# Side-chain edits at the interface of a nanobody and an EthD family reductase

## The covered surface

The nanobody (VHH) was modelled against a helical stretch, a short loop and an adjoining strand on an EthD family reductase from Sphingomonas, whose sequence here may represent a single domain. Numbering runs sequentially along each chain and follows no antibody scheme.

Target sequence: MAILSLHYRMPEDGTFDFDYYTSEHLRLVQRIWGPLLTQVQVLKGVAAPGSQANPDFALITLLHFASDADLTSALAHPEAGSLQQDIANFSPVLPAMQFNSELAG

Starting nanobody: QVQLVQSGGGLVQAGGSLRLSCAASVRTFSDYFFGWYRQAPGKQRELVADISRGGSTGYADSGKGRFTISRDNAKNTVYLQMNRLKPEDTAVYYCHAWSPRRTSDTAWGQGTQVTVSS

In silico complex, binder last:
């Protein structure tokens, strides 16, 4: 089980386009990586209870693959570069990307 | 869990047409994006066409101009119309469903064989 996580900071200037992400970016993810993905979790940041402050992250996405080999295949996909290029359409900042394993289930 | 049941495949001569169907057992069909993929022997499963919740379509180059994806929300069914079929279109075709609101509700159909003879 391999998990790729992407962490999009809440922008200080400009806006994160949540509608584009859910309608266009996820569509692109599913087109390219759908055969390799076992689960996609998309977490929208919200203010802490009782706070009006923006959350630190606008969005956190967890992409689940059945194996490290499937994740490697996804990253090596000829069209994987188009996913990075599409980020500018919804986020003024690049996400932090991390490779993860499930510590406890 | 979304269940997808496919129909409509078979053997057809080059130049012929087939319509594939994918019926979804789900209450909120309109919340789903759908796609058609295909897998030839020894090859990876590849995109053929997809359709958004609102009906916006996209096509891979291999079928562009010949294939049409559509959805019927009243019948909870997605279609792939394939015209001017070529032997290169021979593959197992799979429908795929996903929803950004219910990420655990992704599913693949069972596959249907399309064989195009010369």

The target's helical face presented Thr22, Ser23, Leu26, Arg27, Gln30 and Arg31, with Pro35 at its far end and Val40 on the strand. All three complementarity-determining loops (CDRs) of the binder reached this surface, as did the framework residues Tyr37, Arg45, Leu47 and Trp108.

Nothing was measured: the structures were predicted, and every outcome came from comparing computed interfaces. Each mutant was built from the best design so far, the incumbent, and judged against it.

## The CDR loops along the helix and strand

The first mutant changed Ile51 to Thr in CDR2 and ranked far worse than the starting design. Ile51 had only grazed the target's Arg27, yet the mutant could not be placed with confidence. So slight a contact does not explain the loss; the isoleucine may have supported the loop from within.

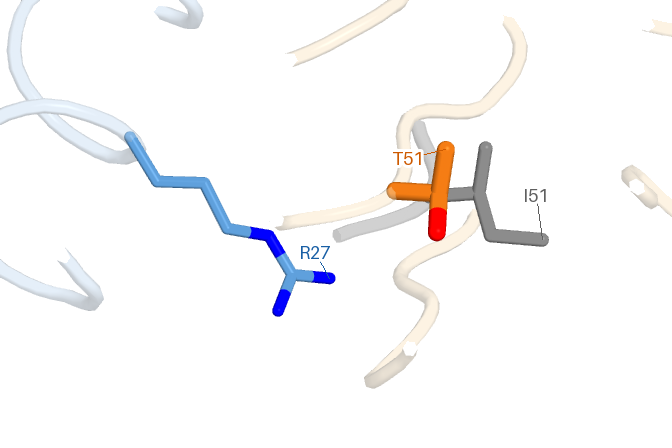
Ile51 to Thr beside the target's Arg27, with the old side chain gray, the new one orange and target residues blue. The close-ups each come from a single predicted structure, whose polar contacts are dashed; the text counts only contacts that most of the models share.

With Ser56 to Tyr in CDR2 and Trp98 to Val in CDR3, predicted affinity was far lower. Ser56 had hydrogen-bonded to the target's Arg27 through both backbone and side chain, while Trp98 had lain across the target's Leu26, Arg27 and Gln30. No reliable pose remained. Tyrosine may have crowded the first site, and valine could cover little of the second, but the two effects were inseparable.

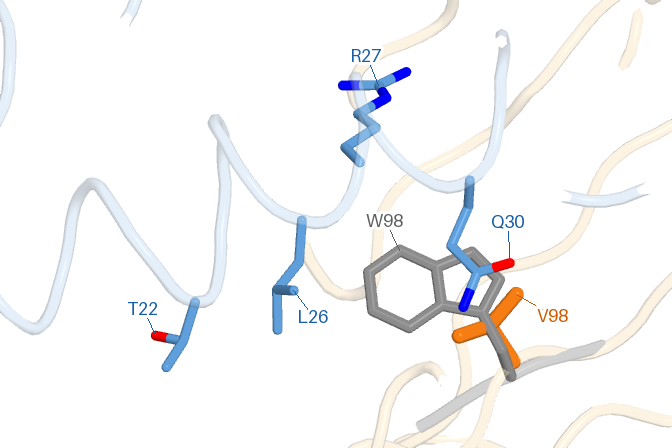
Trp98 to Val, overlaid on the earlier design's pose, with the target's Thr22, Leu26, Arg27 and Gln30.

Phe33 to Asp in CDR1, combined with Pro100 to Phe in CDR3, ranked much worse. The Phe33 ring had rested on the target's Ser23 and Arg27, and Pro100 on its Thr22. The mutant's placement was uncertain. One edit exchanged a packing surface for a small charged group and the other replaced a rigid loop residue with a bulky one; either could have been responsible.

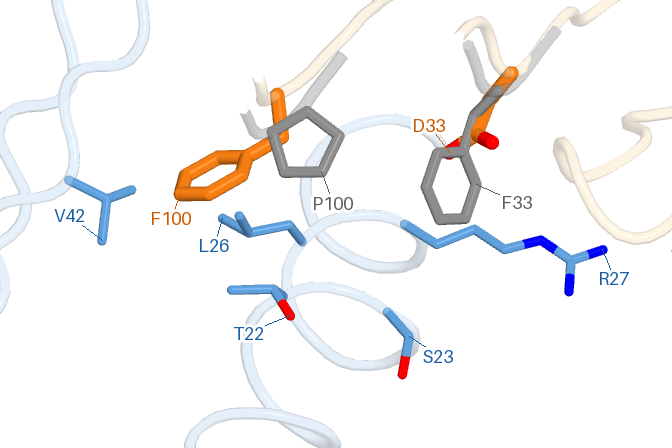
Pro100 to Phe and Phe33 to Asp near the target's Thr22, Ser23, Leu26 and Arg27.

Ser104 to Thr in CDR3 left the ranking essentially unchanged. The serine had made no lasting contact, and threonine, larger by a methyl group, only brushed the target's Gln39 and Val40. The starting design remained the incumbent.

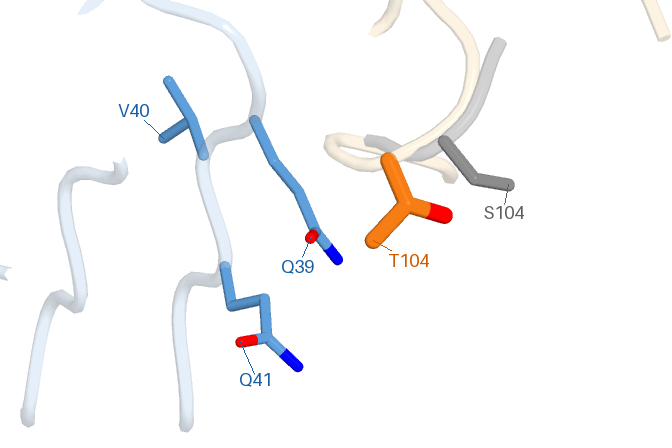
Ser104 to Thr alongside the target's Gln39, Val40 and Gln41.

Predicted affinity was much lower for the CDR1 pair Tyr32 to Leu and Phe33 to Asp. Tyr32 had no stable contact to lose, whereas Phe33 again gave up its packing on the target's Ser23 and Arg27, and no dependable complex emerged. Both mutants with Asp33 had now fared badly, suggesting that a negative charge near the arginine could not replace the ring, although that edit was never tested alone.

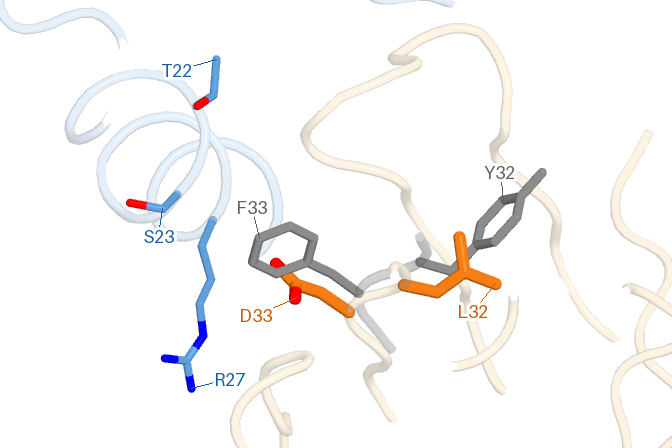
Phe33 to Asp and Tyr32 to Leu, shown with the target's Thr22, Ser23 and Arg27.

## Around the target's arginines

A mutant carrying Gly58 to Asp in CDR2 and Trp98 to Lys ranked far below the incumbent. Gly58 had lightly touched the target's Arg27 and Arg31, and Trp98 had covered the middle of the helix. The new pose was too uncertain to interpret. Lysine would remove the aromatic surface and bring positive charge near Arg27, but a side chain at position 58 may also have interfered.

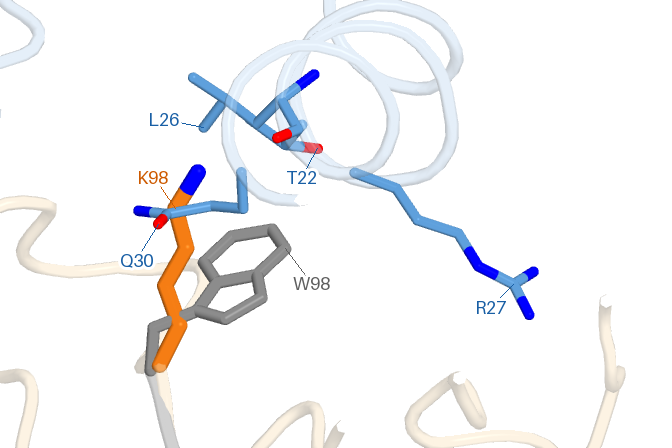
Trp98 to Lys, superimposed on the earlier pose, with the target's Thr22, Leu26, Arg27 and Gln30.

Asp50 to Ser together with Ser52 to Leu, both in CDR2, gave a far lower predicted affinity. Asp50 had packed against and formed salt bridges with the target's Arg27 and Arg31, while Ser52 had scarcely reached Arg27. The mutant had no trustworthy pose. Loss of the charge pairing was a plausible cause, though the bulk of leucine could have contributed.

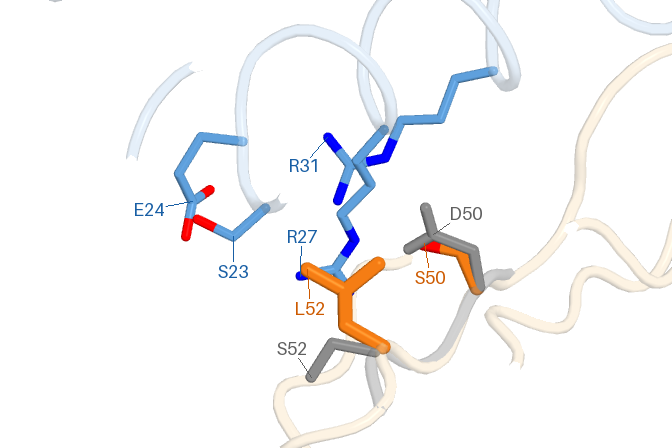
Asp50 to Ser and Ser52 to Leu, laid onto the earlier pose, with the target's Ser23, Glu24, Arg27 and Arg31.

The combination of Phe33 to Tyr and Ser56 to Tyr ranked far worse. Both original residues had engaged the target's Arg27, one by packing and the other by hydrogen bonding, and the mutant could not be positioned reliably. Tyr56 had now appeared in two such mutants, consistent with limited room beside the arginine.

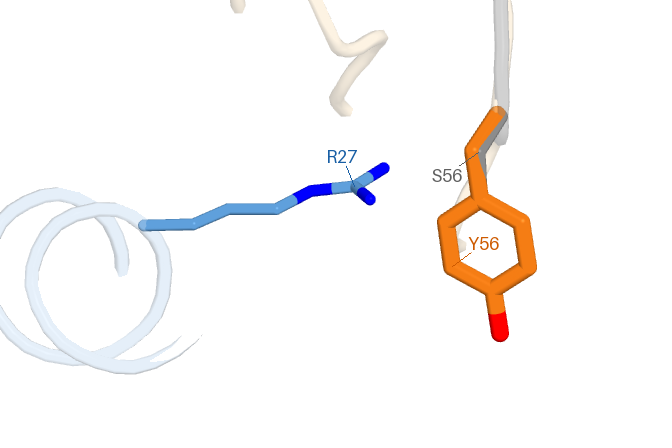
Ser56 to Tyr, overlaid on the earlier pose, next to the target's Arg27.

When Phe33 to Tyr was paired with Ser104 to Thr, predicted affinity was higher, and this mutant became the incumbent. Tyr33 kept the packing on the target's Ser23 and Arg27 and added a hydrogen bond to the Ser23 backbone, as its hydroxyl would allow. Thr104 now packed against the target's Gln39 and Gln41, where serine had made no steady contact. Since Thr104 alone had been neutral, the gain probably depended on Tyr33, by itself or in concert with the threonine. This also implicated Tyr56 in the preceding loss.

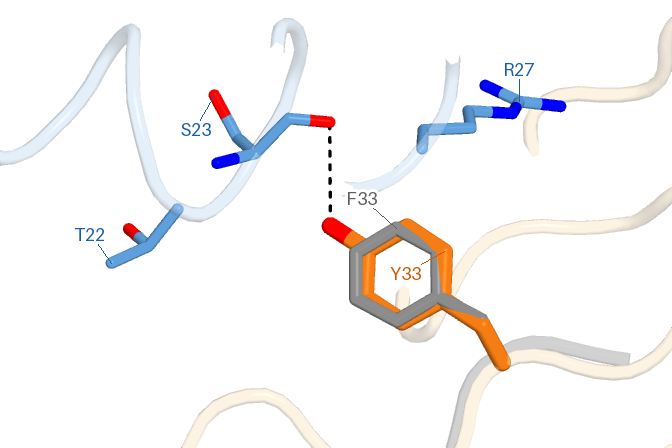
Phe33 to Tyr with the target's Thr22, Ser23 and Arg27.

Tyr59 to Pro in CDR2 ranked much worse than the new incumbent. The tyrosine had made no persistent target contact, so lost contacts could not account for the uncertain pose that followed. Proline restricts the backbone and lacks an amide hydrogen, and it may have distorted this part of the nanobody.

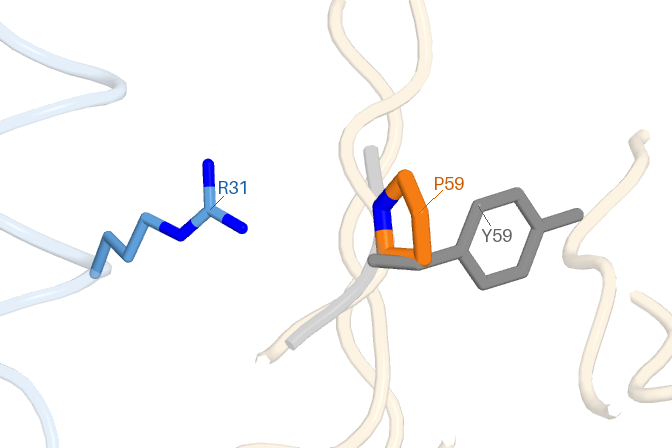
Tyr59 to Pro in the vicinity of the target's Arg31.

## CDR3 between helix and strand

For Trp98 to Phe, predicted affinity was far lower. Phenylalanine still packed on the target's Leu26 and Gln30 and newly reached Val40, but it lost Arg27. The binder's Trp108 also lost its contact with the target's Gly34. This single edit suggested that aromatic character was not enough and that the larger indole was needed to span the helix, in keeping with the valine and lysine mutants.

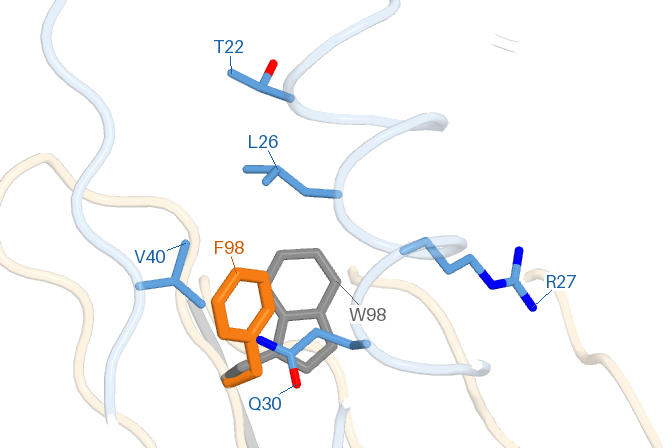
Trp98 to Phe among the target's Thr22, Leu26, Arg27, Gln30 and Val40.

Thr106 to Met ranked better and was carried forward. The threonine had made only a glancing contact with the target's Thr38, whereas methionine packed against its Leu37 and Gln39. The longer, flexible, nonpolar side chain appeared to reach a surface at the loop-to-strand junction that threonine had left uncovered.

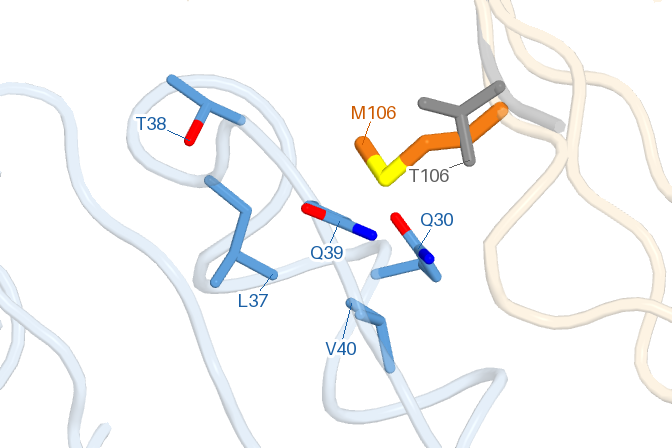
Thr106 to Met near the target's Gln30, Leu37, Thr38, Gln39 and Val40.

Predicted affinity was higher with Arg101 to Lys and Arg102 to Asn, and both edits entered the incumbent. Neither position held a steady target contact before or after, leaving the gain unexplained by contacts. Reduced positive charge or altered loop preferences might have helped, and neither edit could be credited separately.

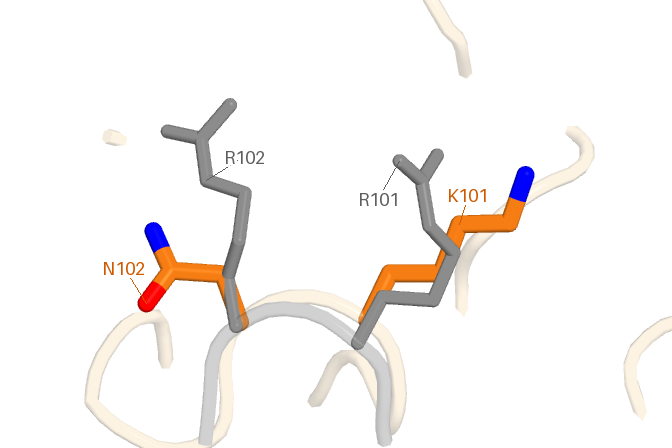
Arg102 to Asn and Arg101 to Lys, with no target residue close enough to be drawn.

## The CDR2 glycines and the strand contact

Gly58 to Pro produced a mutant that ranked far worse. The glycine's faint contacts with the target's Arg27 and Arg31 disappeared. Elsewhere, the binder's Tyr59 gained packing on the target's Arg31, and its Met106 on the target's Val40, but these additions did not compensate. Proline may have imposed an unsuitable backbone shape close to the arginines.

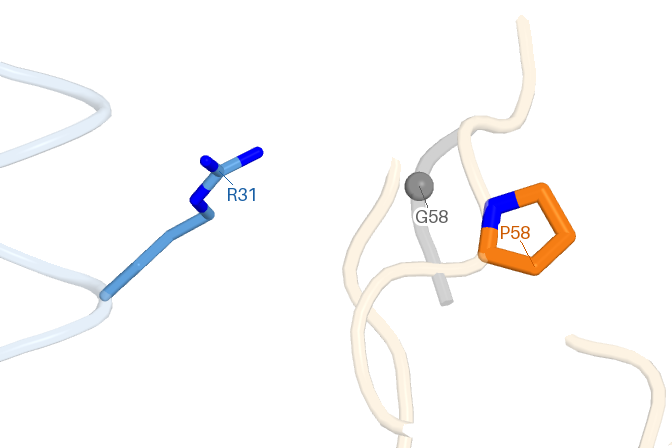
Gly58 to Pro beside the target's Arg31.

Gly54 to Arg with Gly58 to Tyr ranked worse. Position 54 made no sustained contact as either residue. Tyr58 packed on the target's Arg31, while the binder's Asp50 lost its own packing there, as though one contact had displaced the other. Aspartate, proline and tyrosine at position 58 had all accompanied losses, suggesting that glycine fitted best, though only proline was tested alone.

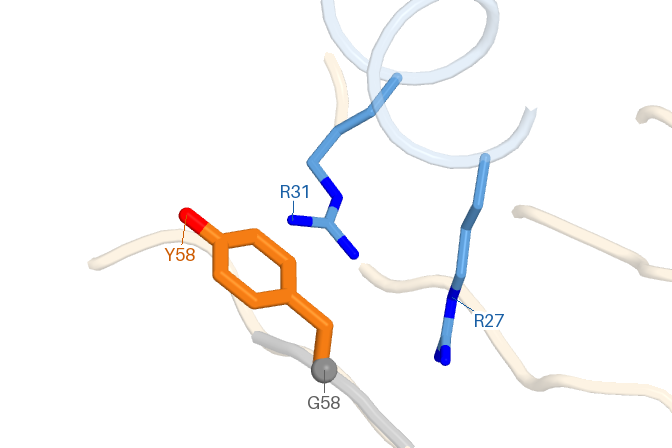
Gly58 to Tyr with the target's Arg27 and Arg31.

Predicted affinity was about the same after Gly55 to Ser and Thr103 to Pro, and neither edit was kept. Position 55 stayed without steady contact. In the incumbent, Thr103 packed on the target's Val40 and Val42 and hydrogen-bonded to their backbones. Proline gave up those bonds, retained the packing and added the target's Leu26, so nonpolar contact may have offset the polar loss.

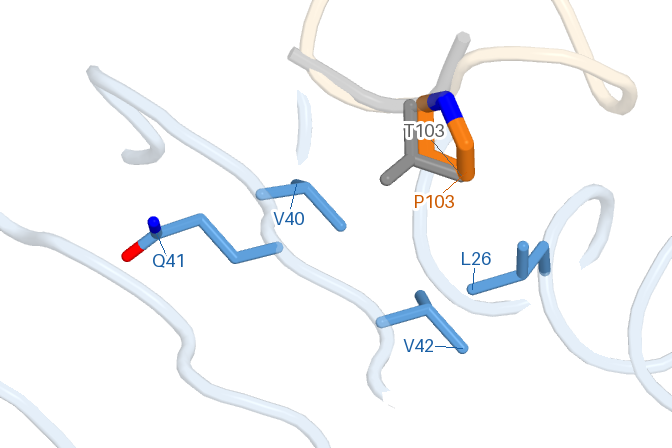
Thr103 to Pro against the target's Leu26, Val40, Gln41 and Val42.

Joining Gly54 to Arg with Thr103 to Pro gave a far worse ranking. Gly54 had no regular target contact, Thr103 had held the strand, and the mutant lacked a credible pose. Because Pro103 had been tolerated alongside Ser55, suspicion fell on Arg54 or on the combination. Arginine might have strained the CDR2 turn or been repelled by the target's arginines.

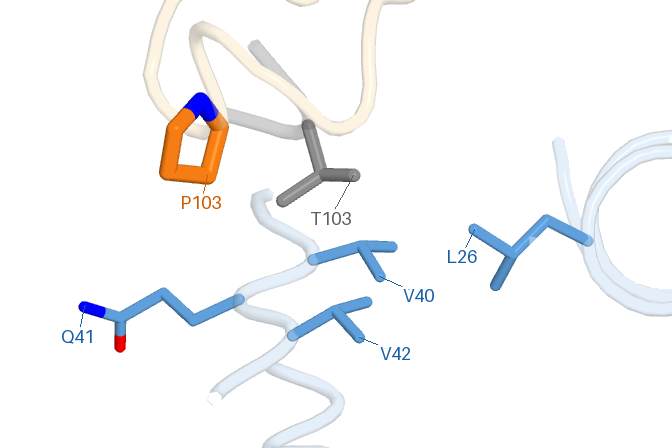
Thr103 to Pro, drawn with the target's Leu26, Val40, Gln41 and Val42.

## The whole interface

The best design carried Phe33 to Tyr, Arg101 to Lys, Arg102 to Asn, Ser104 to Thr and Thr106 to Met. It ranked far better than the starting nanobody, and its interface was predicted with confidence.

Final nanobody: QVQLVQSGGGLVQAGGSLRLSCAASVRTFSDYYFGWYRQAPGKQRELVADISRGGSTGYADSGKGRFTISRDNAKNTVYLQMNRLKPEDTAVYYCHAWSPKNTTDMAWGQGTQVTVSS

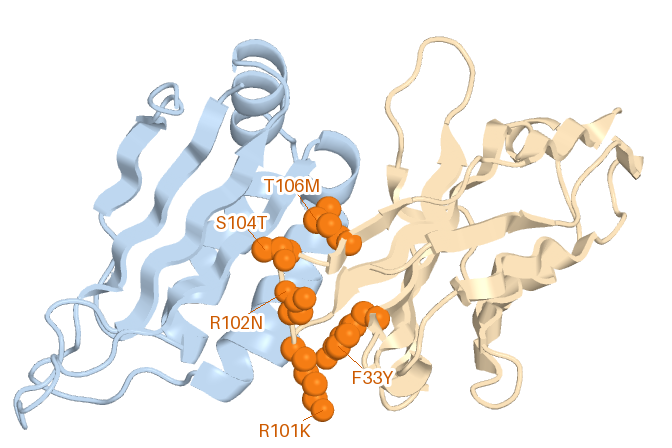
The final complex, with the target pale blue, the binder pale orange and side chains that differ from the start as orange spheres.

On the helix, the predictions favored a large indole at binder position 98, spanning the target's Leu26, Arg27 and Gln30, and a tyrosine at 33 that packed on Arg27 and bonded to the Ser23 backbone. The target's arginines appeared best served by an acidic residue at 50 and a small polar one at 56. The binder's Pro100 covered the target's Thr22, while its Tyr37, Arg45, Leu47, His96 and Trp108, none of them varied, covered the target from Gln30 to Pro35.

Along the strand, the favored arrangement had Thr103 bonded to the backbones of the target's Val40 and Val42, Thr104 paired backbone to backbone with Val40, and a long nonpolar side chain at 106 against the target's Leu37 and Gln39. The predictions argued against a smaller residue at 98, threonine at 51 and proline at 58 or 59. Less certainly, because those edits came in pairs, they also disfavored aspartate at 33, loss of the charge at 50, arginine at 54 and added bulk at 56 or 58.